# Swaps across a nanobody interface with a bacterial immunity protein

The starting design was a 115-residue nanobody that sat with all three CDR loops against a bacterial Immunity protein 45 domain-containing protein, covering a hydrophobic patch with charged edges.

Target sequence, possibly one domain of the protein: MKKLLDYHGDLKRGMVLRLPGAYPHEEYVDLMLVELPGGDRRFGLLVATGHKAGLVLVKLPQEAELAGASGISREWVVDNWNRWIYETCRAEEVYLIENYSVPQPVKAT

Starting nanobody: QLQLVESGGGLVQAGGSMRLSCAASRNINSAEVGWHRQAPGKQRELVAKIHLENTDYADSVKGRFTISRDNTKNTVYLQMNSLKVEDTAVYYCAAEPILSGRVYWGQGTQVTVSS

All structures and effects on binding here were computed, so treat them as plausible predictions that nobody measured. Numbering runs sequentially along each chain, without an antibody scheme, and residues belong to the binder unless labelled as the target's.

In CDR1, R26 formed a salt bridge with target E87, while N27, N29 and S30 hydrogen-bonded to the target backbone from N82 to I85. In CDR2, H51 and L52 lay beside target L57 and V56, and E53 paired with target K59. CDR3 put I98 and L99 on the patch around target L57.

## The CDR1 edge and the hydrophobic patch

The first candidate swapped R to I at position 26 and N to S at position 27. R26 had paired with target E87, and N27 had touched target N82, R83 and W84. It ranked level with the start, which remained the running best. I26 still leaned on target E87 and S27 kept a bond to the backbone of target R83, so the salt bridge looked dispensable here.

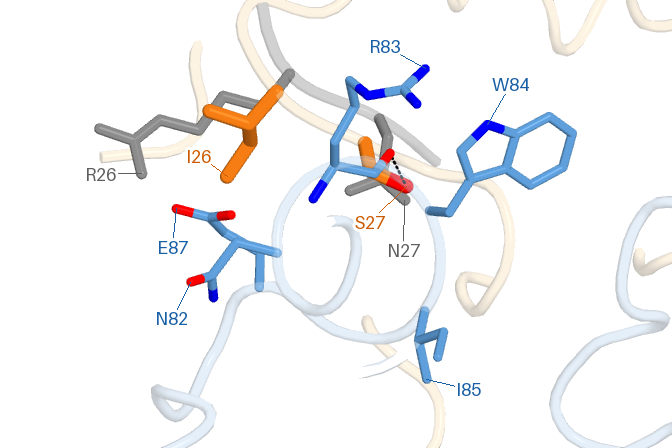
R26I and N27S near target R83, W84 and E87, with old side chains gray, new ones orange and target residues blue. Here and below, any dashes link polar atoms that lie close in one sampled model; some don't hold up in repeat predictions, and the text doesn't count them.

Next came R to E at position 26, L to V at position 52 and L to I at position 99. The first two had touched target E87 and V56, respectively, and L99 had nestled among target V29, V47, L57 and Y86. The ranking hardly moved. E26 faced a like charge and I99 lost target V47, but new salt bridges from E53 to target R41 and E96 to target K52 may have compensated.

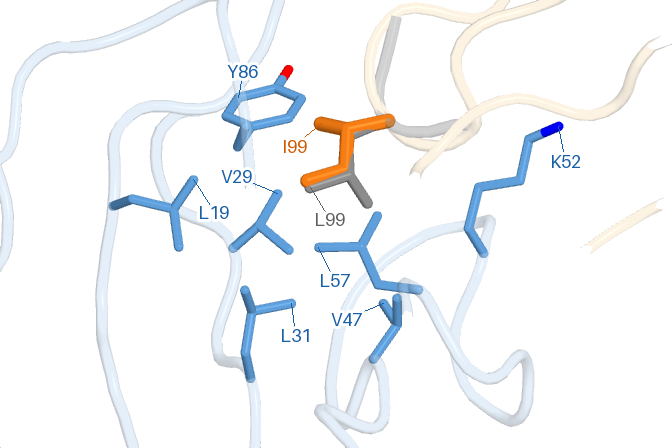
L99I among target V29, V47, L57 and Y86.

Another candidate changed N to Q at position 27, beside target R83 and W84, and L to E at position 99, on the hydrophobic patch. It scored far below the start. No reliable placement emerged, plausibly because burying a carboxylate among nonpolar side chains is costly.

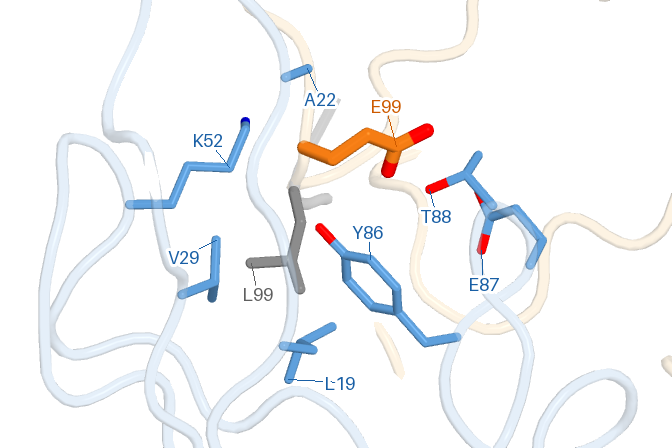
L99E near target V29, K52 and Y86.

N to D at position 27 and L to Y at position 99 revisited those sites, together with S to P at position 30, where serine had bonded to the backbone of target I85. This ranked much lower, and its docking was uncertain. Proline lacks serine's hydroxyl and restricts the loop, though any of the swaps could have been responsible.

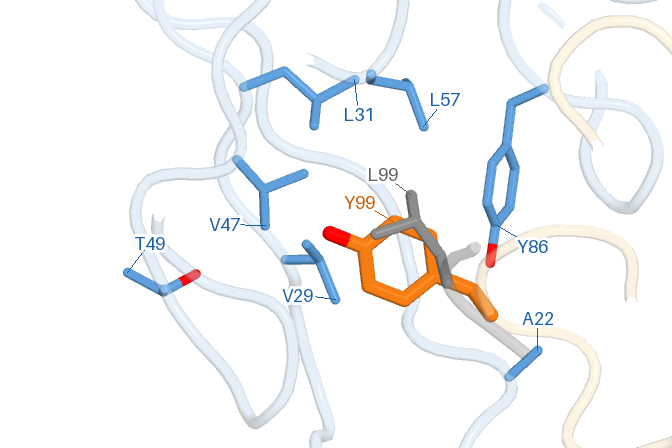
L99Y near target L31, V47, L57 and Y86.

The following candidate combined S to T at position 30, L to D at position 52 and S to T at position 100. S30 had touched target L57 and I85, L52 had rested on target V56, and S100 had grazed target A22 and Y86. It fell far below the start, with no dependable contacts to inspect. A charge beside valine or crowding from a branched threonine might explain that.

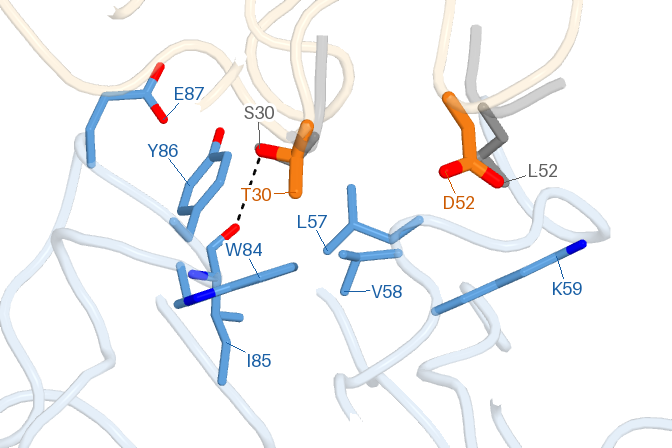
S30T and L52D near target L57, K59 and I85.

## The rim and the strand around target L57

I to T at position 28, G to D at position 101 and V to T at position 103 altered the periphery, where only G101 had brushed the target, at H25. The result was roughly a tie with the start. D101 hydrogen-bonded to target H25 and L52 reached target K59, without evident net benefit.

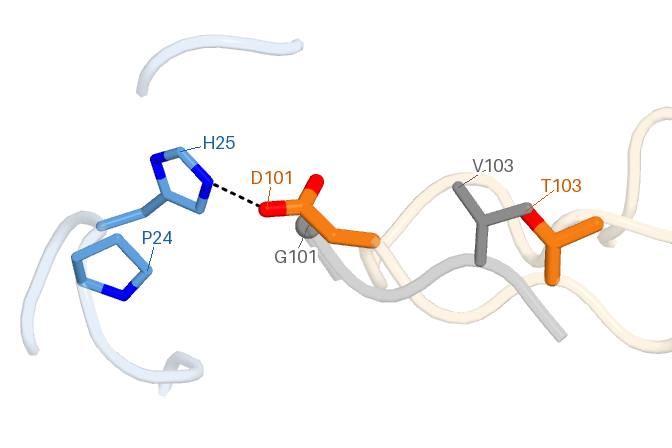
G101D and V103T with target P24 and H25.

Then came N to I at position 27, H to V at position 51 and L to M at position 99. N27 had bonded to the target backbone at N82 and R83, H51 had done so at target L57, and L99 had filled the patch. The candidate ranked far lower and could not be placed with confidence. Removing two hydrogen-bonding side chains was a possible cause, inseparable from the methionine's effect.

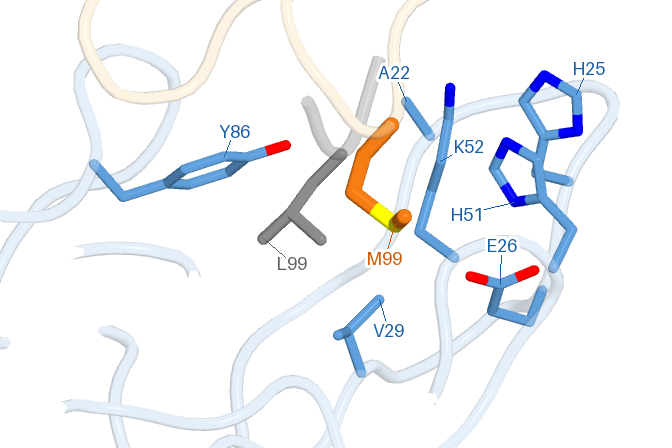
L99M near target V29, K52 and Y86.

H to Q at position 51 was paired with I to L at position 98. Both old residues had contacted target L57, and I98 also target K52. This scored about even with the start. Q51 made only glancing contact and S30 lost its bond to target I85, while L98 added target L55, perhaps offsetting those losses.

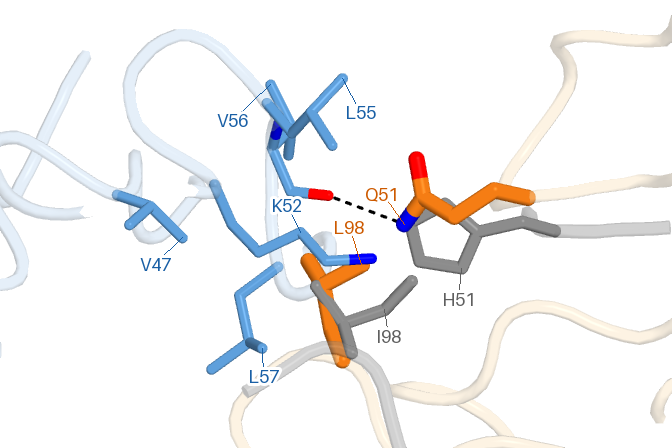
I98L and H51Q beside target K52, L55, V56 and L57.

The next pair was I to T at position 28, which had no steady contact, and N to E at position 29, which had lain against target W84 and bonded to its backbone. It scored above the start and became the running best. E29 stayed against target W84 and formed a salt bridge with target R41, while Y104 gained a hydrogen bond to target E87. T28 still had no steady partner, making the charge pair a likely but unisolated contributor.

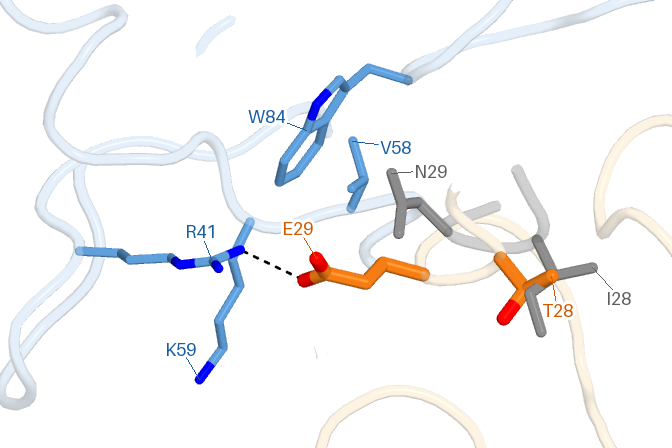
N29E and I28T with target R41 and W84.

On that background came N to Q at position 27, L to Y at position 52 and S to L at position 100. N27 now touched only target W84, L52 met target V56, and S100 skimmed target A22, Y86 and T88. The candidate ranked far below the running best. Its placement was unreliable, perhaps because the larger side chains did not fit.

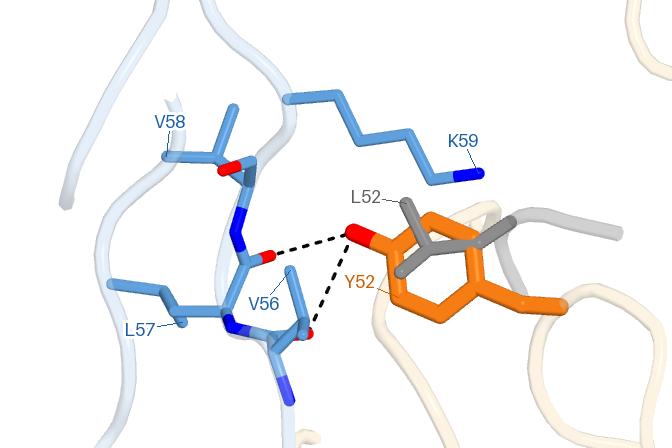
L52Y beside target V56, L57, V58 and K59.

## CDR3 and the surface around target Y86

S to M at position 30 and L to F at position 99 came together. S30 had bonded to the backbone of target I85, and L99 now sat among target L31, V47, L57 and Y86. The pair ranked lower than the running best. F99 reached additional target residues, V29 and K52, but M30 lost the backbone bond. The broader contact may not have repaid that loss, or the bulk may have strained the fit.

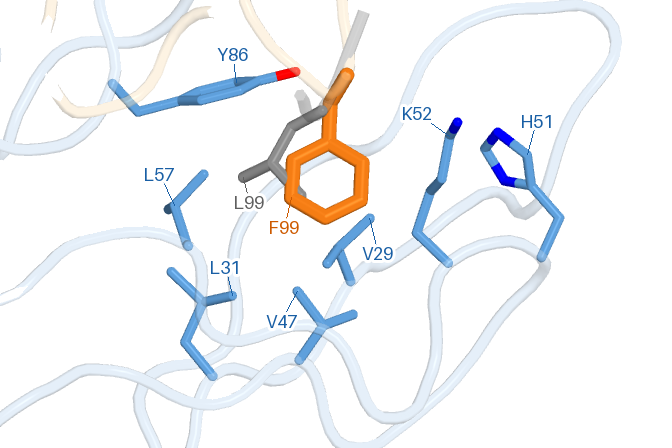
L99F among target V29, L31, V47, K52, L57 and Y86.

L to D at position 99 replaced the same patch-filling leucine, alongside S to T at position 100, lightly in touch with target Y86 and T88. This scored far below the running best and gave no trustworthy arrangement. As with glutamate earlier, an acid probably suited the nonpolar site poorly.

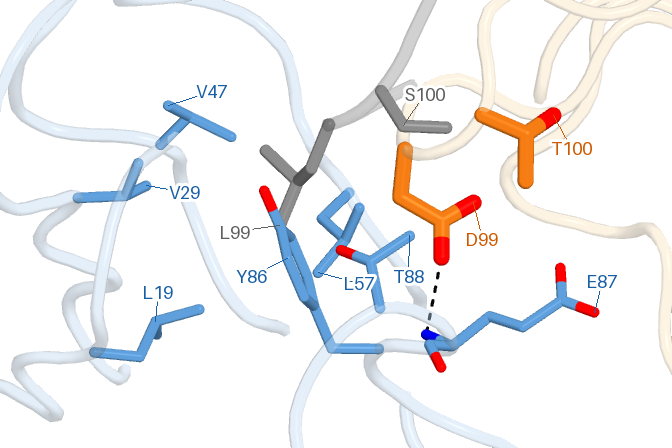
L99D and S100T near target V47, L57, Y86 and T88.

Another candidate swapped I to E at position 98, which had rested on target L57, and Y to R at position 104, which had hydrogen-bonded to target E87. It ranked much lower, with the docking unresolved. Arginine could in principle pair with target E87, but losing the ring or placing an acid against leucine may have cost more.

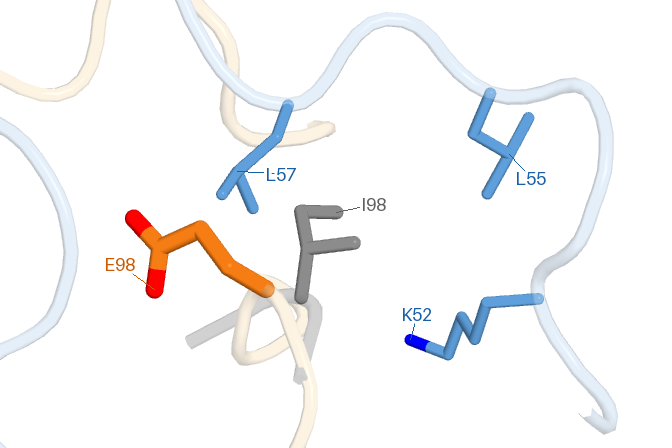
I98E near target K52, L55 and L57.

A to M at position 31, S to D at position 100 and G to D at position 101 followed. A31 and G101 had no steady contacts, and S100 had only brushed target A22, Y86 and T88. This ranked higher, and all three swaps were carried forward. D100 hydrogen-bonded to target Y86 and T88, D101 bonded to target H25, and M31 grazed target E87. Carboxylates accept hydrogen bonds well, which probably suited this polar rim, although D101 had also appeared in an earlier tie.

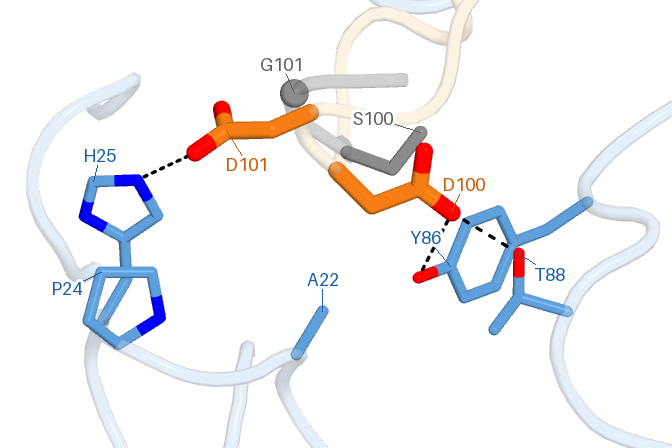
S100D and G101D beside target H25, Y86 and T88.

Next were P to V at position 97 and V to T at position 103, neither previously in steady contact. The candidate scored above the running best and replaced it. V97 settled against target Y86, E96 formed a salt bridge with target K52, and T103 had no steady partner. Replacing proline may have let CDR3 seat more closely, though that swap was never tested alone.

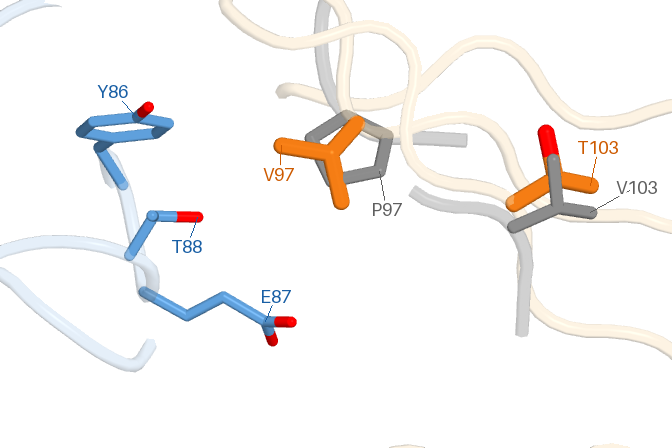
P97V and V103T with target Y86, E87 and T88.

## The target loop at E87 and T88

E to H at position 29, I to V at position 98 and R to E at position 102 were then combined. E29 had paired with target R41, I98 had covered target K52, L55 and L57, and R102 had a salt bridge to target E87 and a hydrogen bond to target T88. The design ranked far lower. Both salt bridges vanished and V98 no longer packed against target K52, suggesting that lost charge pairing was much of the problem.

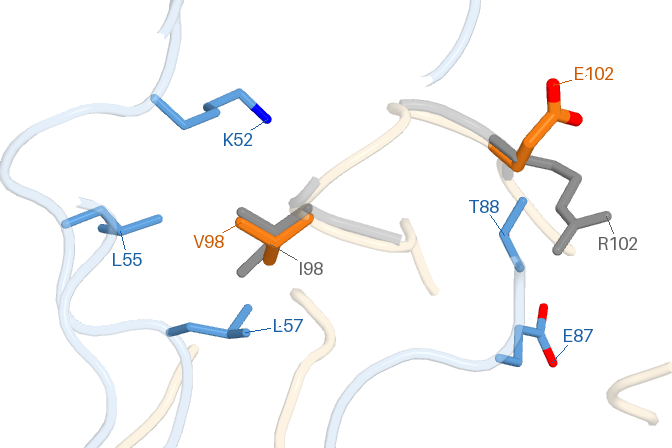
I98V and R102E with target K52, L55, L57, E87 and T88.

R to E at position 102 was also tried with H to Y at position 51, where histidine had lain against target L55 and L57. This scored far below the running best. Y51 bonded to the target backbone at V56 and L57, but E102 made no steady contact and D100 lost its bond to target Y86. Repulsion from target E87 was a reasonable suspect in both candidates carrying E102.

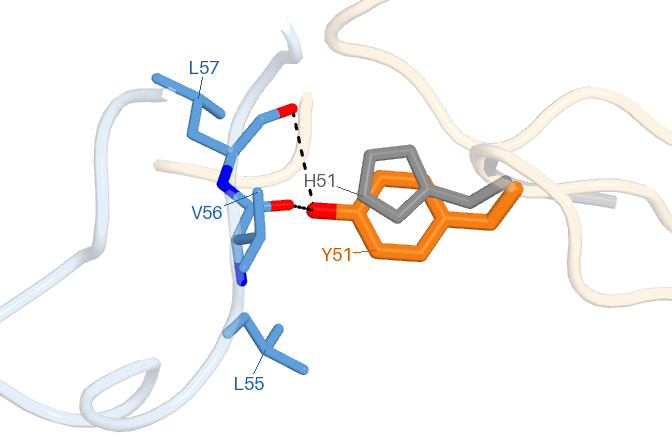
H51Y beside target L55, V56 and L57.

D to S at position 100 and R to P at position 102 replaced residues that together had engaged target A22, Y86, E87 and T88. The candidate ranked below the running best. S100 kept only the bond to target T88, P102 had no steady contact, and E96 lost target K52. The thinner polar network probably explained the drop.

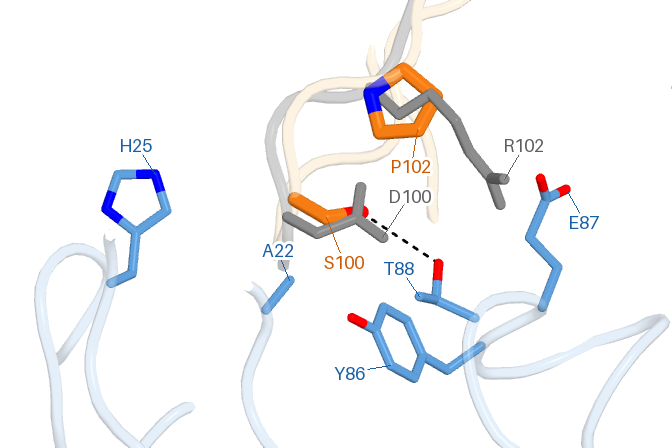
D100S and R102P near target A22, Y86, E87 and T88.

## The interface as a whole

The best design overall carried T28, E29, M31, V97, D100, D101 and T103. It ranked far higher than the start, with a confidently predicted interface.

Final nanobody: QLQLVESGGGLVQAGGSMRLSCAASRNTESMEVGWHRQAPGKQRELVAKIHLENTDYADSVKGRFTISRDNTKNTVYLQMNSLKVEDTAVYYCAAEVILDDRTYWGQGTQVTVSS

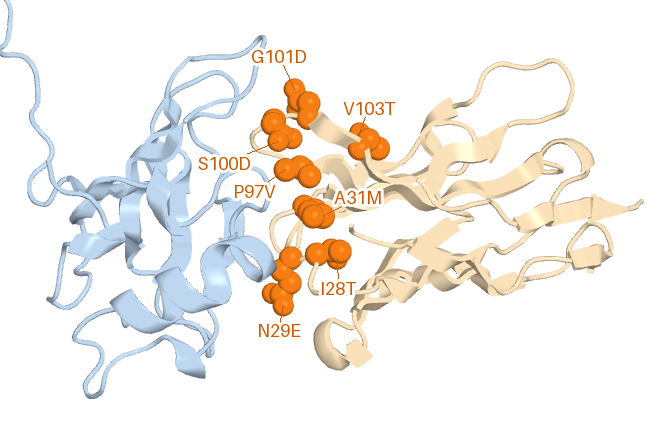
The final complex, with the target pale blue, the binder pale orange and changed side chains as orange spheres.

The predictions favored an aliphatic centre, with V97, I98 and L99 covering the target surface formed by L31, V47, L55, L57 and Y86. Leucine at 98 and isoleucine at 99 appeared tolerable. Beside this centre, small polar S30 and H51 bonded to the target backbone, while N27 and L52 rested on target W84 and V56.

Around the rim, the predictions favored complementary charges: acids at 29 and 53 for target R41 and K59, acids at 96 and 101 for target K52, and arginine at 102 for target E87, which R26 and Y104 also contacted. Aspartates at 100 and 101 supplied hydrogen-bond acceptors for target Y86, T88 and H25.

Since every candidate combined swaps, the warnings are inferences. The predictions disfavored designs with acids at hydrophobic positions 52, 98 or 99, a bulkier residue or proline at 30, an aromatic ring at 99, or the loss of arginine at 102, especially to glutamate.